Engineer: A phenylalanine on a helix sits amid the site on our target, the RNA-binding protein Hfq from Microvirga.

The target sequence is: MSAQSISTLQDTFLKHLRDNRGEVTIFLANGIRLQGQIKSFDNFTVQLVRGNGTQIVYKHAISAIHPVEPVELTDPASLG

The starting minibinder is: MRITERQIERLLRKAQRKFPENEETYKELVERARREASSEQEYRKKLAYSLMLFLSFEEIDKELRQ

Structure prediction before any mutation:
Amino acid sequence: MSAQSISTLQDTFLKHLRDNRGEVTIFLANGIRLQGQIKSFDNFTVQLVRGNGTQIVYKHAISAIHPVEPVELTDPASLG
Amino acid sequence: MRITERQIERLLRKAQRKFPENEETYKELVERARREASSEQEYRKKLAYSLMLFLSFEEIDKELRQ
């Protein structure tokens, strides 16, 4: 598969988490866990908001992203 | 995008090694993807998408570029 198809899958994943507005736990590669809502993202970063705080997280620092409550992920049929 | 049987198996095993405590979740994800898919390719896509919860963007990229 092309890199463009994989990028579309990852973008759709982040869009669903952002649009769901639910809390997520972001697992960082260094073992730190961050919790908040995904507000926005771009090619390199994810913006995480929690209470009155905002954090910018590098995508390359992210090991996994877990929803705090179960999330209905949209059918990946829209992935090309 | 086409996902091979080998690719989806490797993604699942990687998630299981990374988060071994979530075995019931992996079973549910596989079962749900099987139930909702009308083809083997649709099953693999649904499962791969759900496994993104447990894998880094680089891990997904490395596997699916093959």
């Amino acid at each position: 598969m092309s890199a463009q198809s994989i990028s579309t899958l990852q973008d759709t994943f982040l869009k669903h988490l952002r649009d769901n507005r639910g809390e997520v736990t972001i697992f960082l590669a260094n073992g730190i866990r961050l919790q908040g809502q995904i507000k926005s993202f771009d090619n390199f970063t994810v913006q995480l908001v929690r209470g009155n705080g905002t954090q910018i997280v590098y995508k390359h620092a992210i090991s996994a992203i877990h929803p705090v409550e179960p999330v209905e992920l949209t059918d990946p049929a829209s992935l090309g | 995008m086409r996902i091979t049987e080998r690719q989806i198996e490797r993604l699942l095993r990687k998630a299981q090694r990374k988060f071994p405590e979530n075995e019931e979740t992996y079973k549910e994800l596989v079962e749900r993807a099987r139930r909702e898919a009308s083809s083997e390719q649709e099953y693999r896509k649904k499962l791969a998408y759900s496994l993104m919860l447990f894998l880094s963007f680089e891990e997904i990229d490395k596997e699916l570029r093959q």

Analyst: Every structure and binding outcome here comes from a prediction, with nothing measured.

Engineer: What does L53V+I60G do to the binder?

Analyst: Leu53 rests against target Phe13, Pro67 and Leu73, while Ile60 grazes target Ile6, Leu9 and Gln10. Predicted affinity falls. The variant cannot be placed reliably, and either replacement could be responsible.

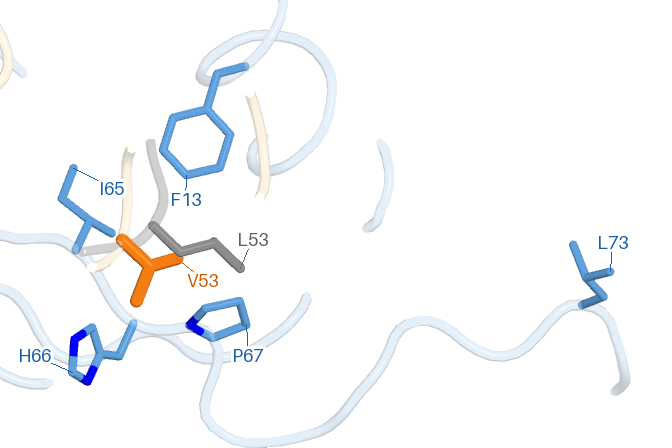
L53V near target Phe13, Pro67 and Leu73, with the old side chain gray, the new orange and target residues blue. In every panel, a dashed line is a polar contact in that particular model; the discussion ignores those that don't recur across predictions.

Engineer: And I60Y alone, at that lightly touching position?

Analyst: The prediction is about level. Tyrosine skims the same target residues, so its ring seems to add little.

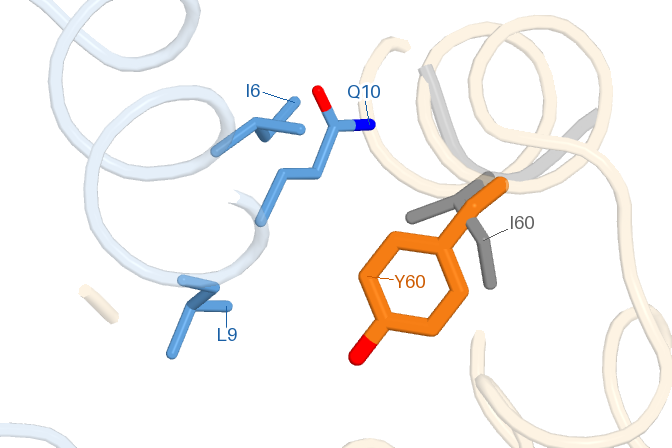
I60Y beside target Ile6, Leu9 and Gln10.

Engineer: How about K18L?

Analyst: Lys18 hydrogen-bonds to both the backbone and side chain of target Ser63. The variant comes out far behind in the prediction. Its placement is uncertain, but leucine's side chain cannot make those bonds, a likely cause.

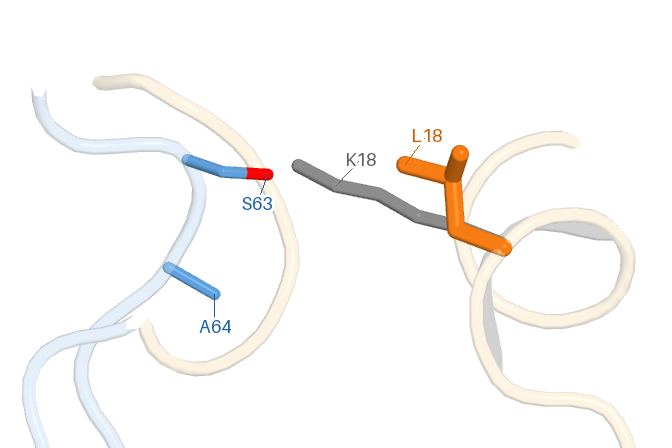
K18L overlaid on the baseline pose, by target Ser63 and Ala64.

Engineer: What about S50G+D61E?

Analyst: Ser50 brushes target Leu73, and Asp61 leans on target Ile6. Predicted affinity hardly moves, so neither is kept. Both new residues make only glancing contact, which may explain the tolerance.

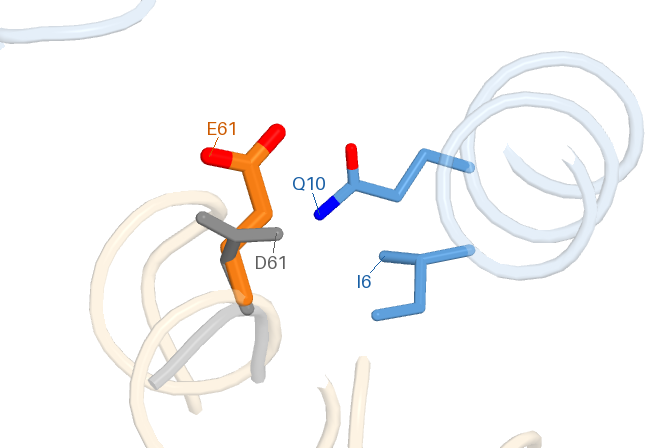
D61E near target Ile6 and Gln10.

Engineer: And Y49F+F57K?

Analyst: Tyr49 lies against target Leu9, Thr12, Phe13, Leu73 and Leu79, hydrogen-bonding to His16 and the Thr12 backbone. Phe57 nestles among target Gln10, Leu14, Lys59, Ile62 and Ile65. Predicted affinity falls sharply, leaving no dependable pose. Losing the hydroxyl, putting charge in a largely nonpolar pocket, or both could explain it.

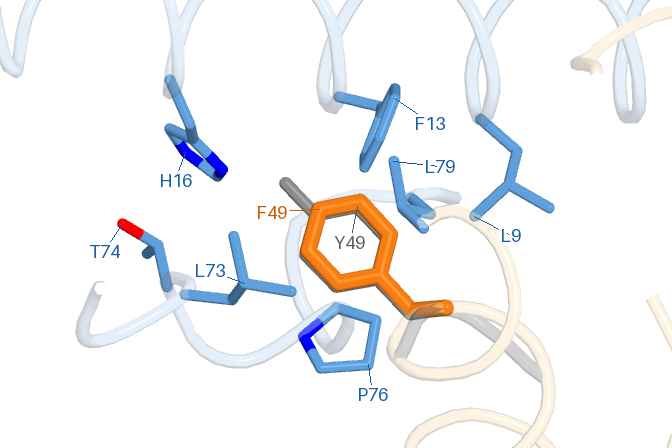
Y49F overlaid on the baseline pose, near target Leu9, Phe13 and His16.

Engineer: How does F19W+L55N fare?

Analyst: In the binder's loops, Phe19 contacts target Ala64 and His66, and Leu55 just reaches target Ser63 and Ala64. The pair comes out behind in the prediction. Without a trustworthy structure, the cause stays open.

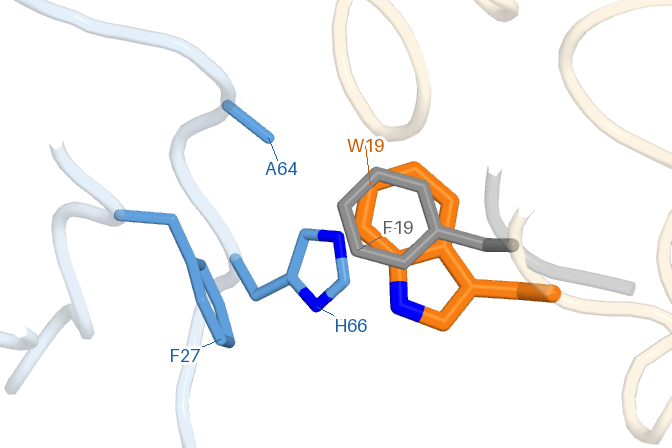
F19W beside target Phe27, Ala64 and His66.

Engineer: What about L53S, in the binder's third helix?

Analyst: Besides its nonpolar contacts, Leu53 has a backbone hydrogen bond to target His66. Predicted affinity rises greatly, making this the baseline. Ser53 keeps that bond and adds a backbone-to-backbone one with target Ile65, while binder Met1 gains contacts with target Leu9, Leu79 and Gly80. A smaller side chain plausibly lets the backbone approach the target strand, which branched valine may not allow.

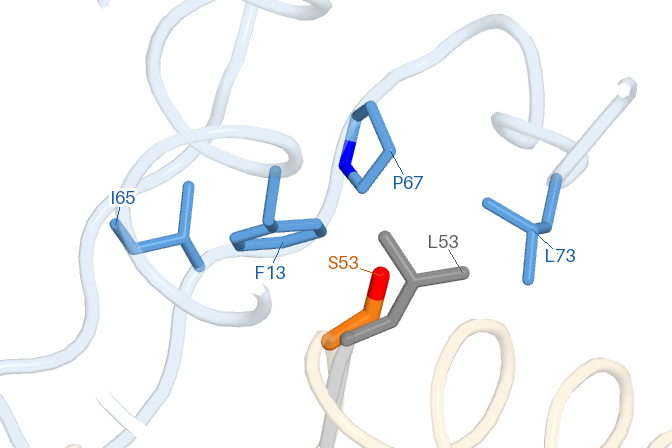
L53S among target Phe13, Ile65, Pro67 and Leu73.

Engineer: And next door, F54S?

Analyst: Phe54 sits against target His66. This variant lands far behind in the prediction, with no settled pose. Serine probably cannot supply the broad surface that covers the histidine ring.

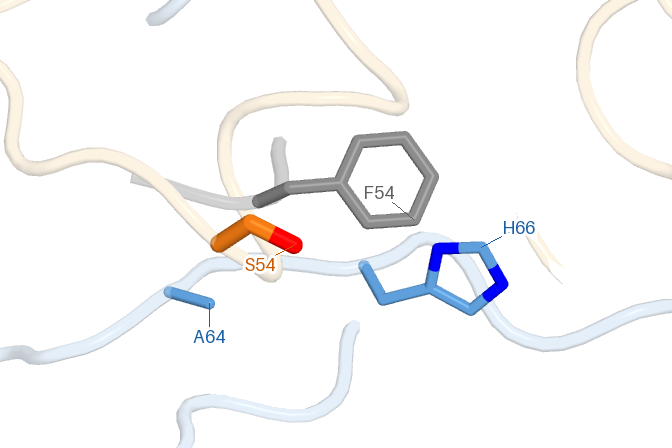
F54S near target Ala64 and His66.

Engineer: What happens with M1D+K45H?

Analyst: Binder Met1 touches target Met1, Ser5, Leu9, Leu79 and Gly80. Lys45 meets target Pro76 and hydrogen-bonds to the Gly80 backbone. There is a large fall in predicted affinity. Asp1 makes only a hydrogen bond to target Ser5, and His45 scarcely reaches target Met1 and Leu9. Lost packing at either position may be the cause.

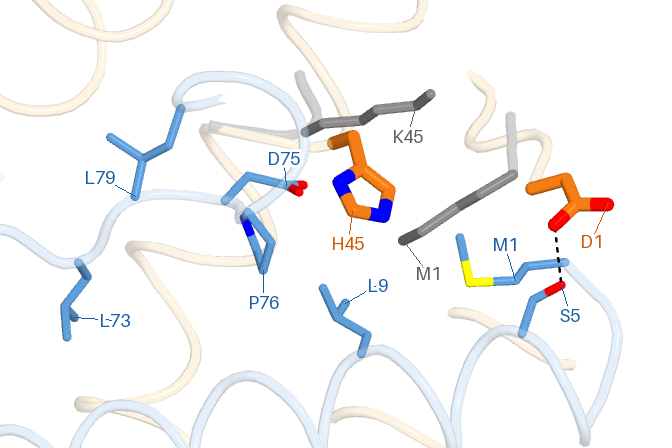
M1D+K45H with target Ser5, Leu9, Pro76 and Leu79.

Engineer: And E36K, in the second helix?

Analyst: Glu36 lies near target Glu72, another negative charge. The variant comes out far ahead in the prediction and becomes the baseline. Lys36 forms a salt bridge with that glutamate, presumably turning repulsion into attraction.

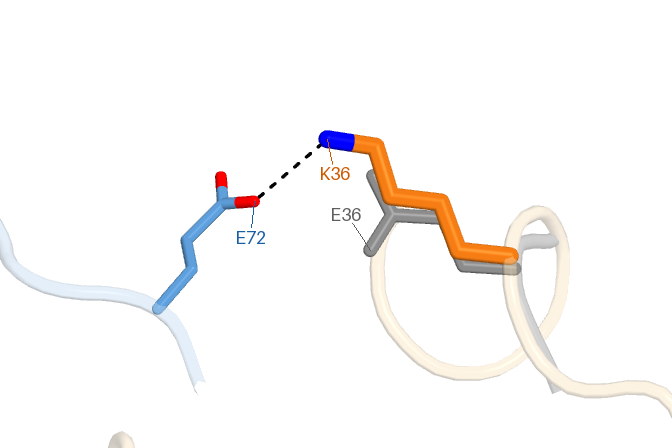
E36K beside target Glu72.

Engineer: How about K45L+D61E?

Analyst: Lys45 now contacts target Pro76, Leu79 and the Gly80 backbone, while Asp61 grazes target Ile6 and Gln10. Predicted affinity rises, and both replacements join the baseline. Leu45 fits against target Leu73, Pro76 and Leu79, and Glu61 against target Ile6. Leucine seems suited to that nonpolar patch, though neither replacement is tested alone.

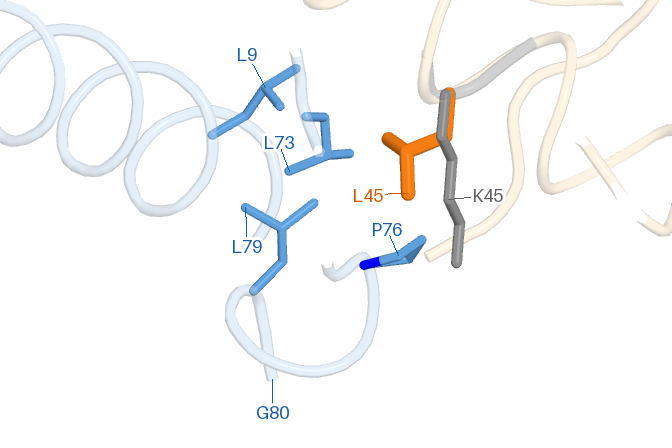
K45L near target Leu73, Pro76 and Leu79.

Engineer: What of F19H+S53G?

Analyst: Phe19 covers target Phe27, Ala64 and His66, and Ser53 has its backbone bond to target Ile65. The prediction puts the pair far behind, without a reliable placement. Histidine may be too polar there, or glycine may loosen the helix.

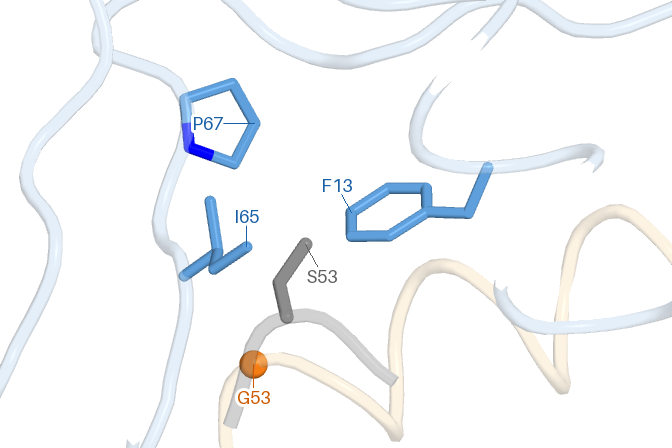
S53G by target Phe13, Ile65 and Pro67.

Engineer: And M52W?

Analyst: Met52 tucks against Leu9, Gln10 and Phe13 on the target helix. Predicted affinity falls steeply. No clear pose emerges, but rigid tryptophan is probably too bulky where flexible methionine fits.

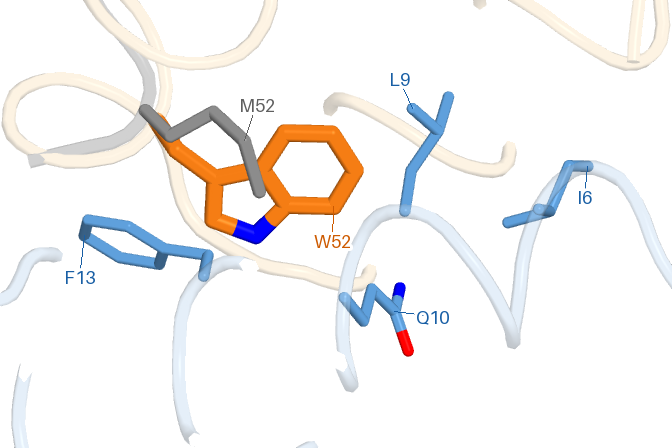
M52W near target Leu9, Gln10 and Phe13.

Engineer: What about F57S+L64F, in the fourth helix?

Analyst: Phe57 fills its pocket by target Leu14, Ile62 and Ile65. Leu64 contacts target Met1 and Ile6, with a backbone bond to that methionine. The variant comes out far behind in the prediction, its position unresolved. An emptied pocket or crowding at position 64 could each contribute.

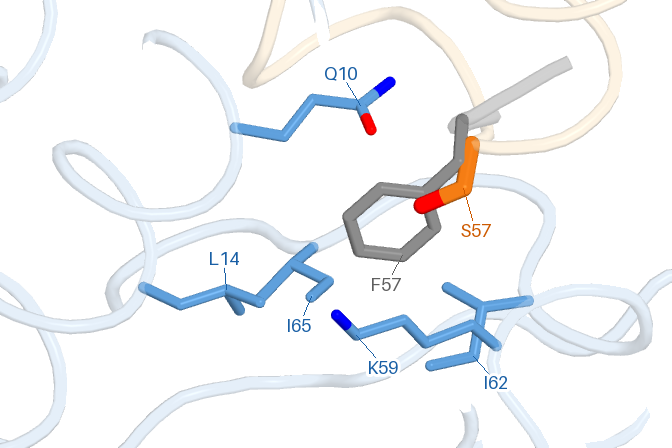
F57S among target Leu14, Ile62 and Ile65.

Engineer: And K46M?

Analyst: Lys46 hydrogen-bonds to the backbone of target Leu73. Predicted affinity is essentially unchanged, and the baseline keeps lysine. Met46 rests on target Pro76 instead, apparently an even trade.

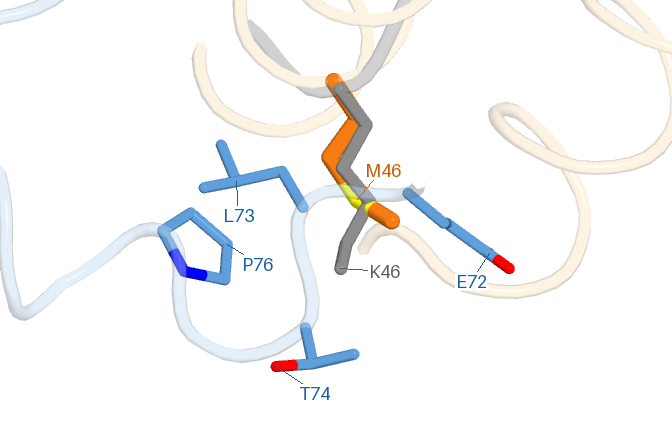
K46M near target Leu73 and Pro76.

Engineer: What does L64M do alone, where leucine meets target Met1 and Ile6?

Analyst: It brings a steep fall in predicted affinity. There is no dependable structure to explain why so mild a replacement costs so much, though leucine's branched shape may matter.

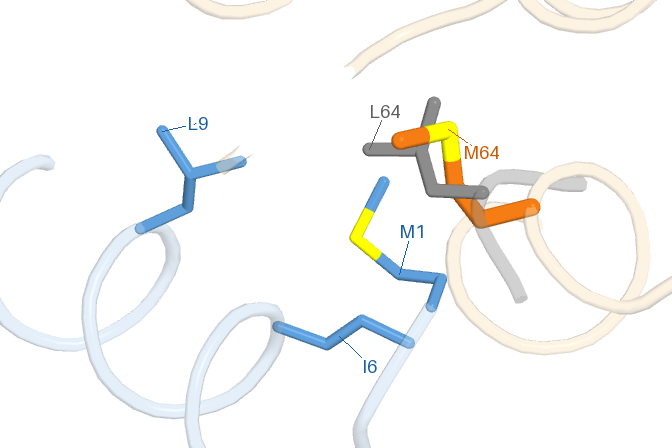
L64M beside target Met1, Ile6 and Leu9.

Engineer: And F54L+L64K?

Analyst: Phe54 still covers target His66, and Leu64 target Met1 and Ile6. This pair ends up far behind in the prediction and cannot be confidently placed. Ring loss and a charge against nonpolar residues are both plausible causes.

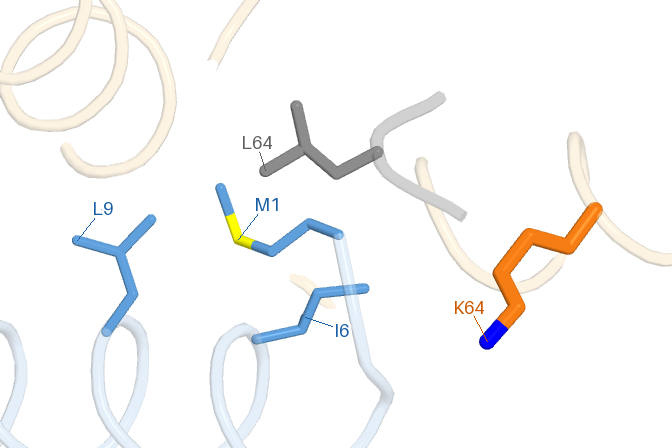
L64K overlaid on the baseline pose, by target Met1, Ile6 and Leu9.

Engineer: How about Y49H?

Analyst: Tyr49 now spans target Leu9, Thr12, Phe13, Val71, Glu72 and Leu73, still hydrogen-bonding to Thr12 and His16. Predicted affinity falls a long way. His49 touches only target Leu9 and Thr12 and loses those bonds, suggesting it is too short to bridge the target's helix and loop.

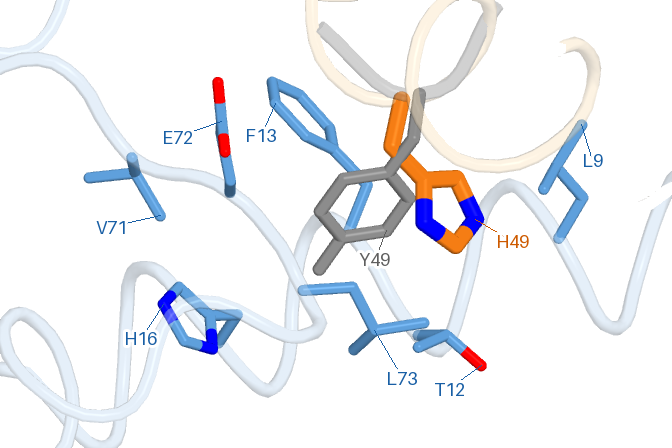
Y49H among target Leu9, Thr12, Phe13, His16 and Leu73.

Engineer: Which design is best overall?

Analyst: The one carrying E36K+K45L+L53S+D61E, far ahead of the start in the prediction.

Its sequence is: MRITERQIERLLRKAQRKFPENEETYKELVERARRKASSEQEYRLKLAYSLMSFLSFEEIEKELRQ

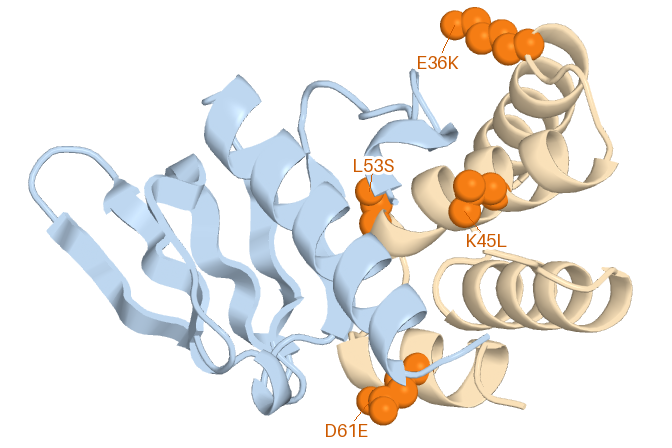
The final complex, with the target pale blue, the binder pale orange and side chains differing from the start as orange spheres.

Engineer: So what does this target want from a binder?

Analyst: The predictions favor a largely nonpolar center, with binder Tyr49 and Met52 around target Phe13, Phe57 in the pocket by target Leu14, and the rings of Phe19 and Phe54 against target His66. Along the target strand, they favor hydrogen bonds from binder Lys18 to target Ser63, and from the backbone of a small Ser53 to target Ile65.

Around that center, they prefer a positive charge at binder position 36 facing target Glu72, and leucine at 64 against target Met1 and Ile6. Binder Leu45 by target Pro76, Glu61 and a retained Met1 are also favored, though only on evidence from paired replacements. Binder positions 46, 50 and 60 tolerate some change.

The predictions argue against a negative charge near target Glu72, shrinking the binder's aromatic contacts, removing Lys18, enlarging Met52 or replacing Leu64 even conservatively.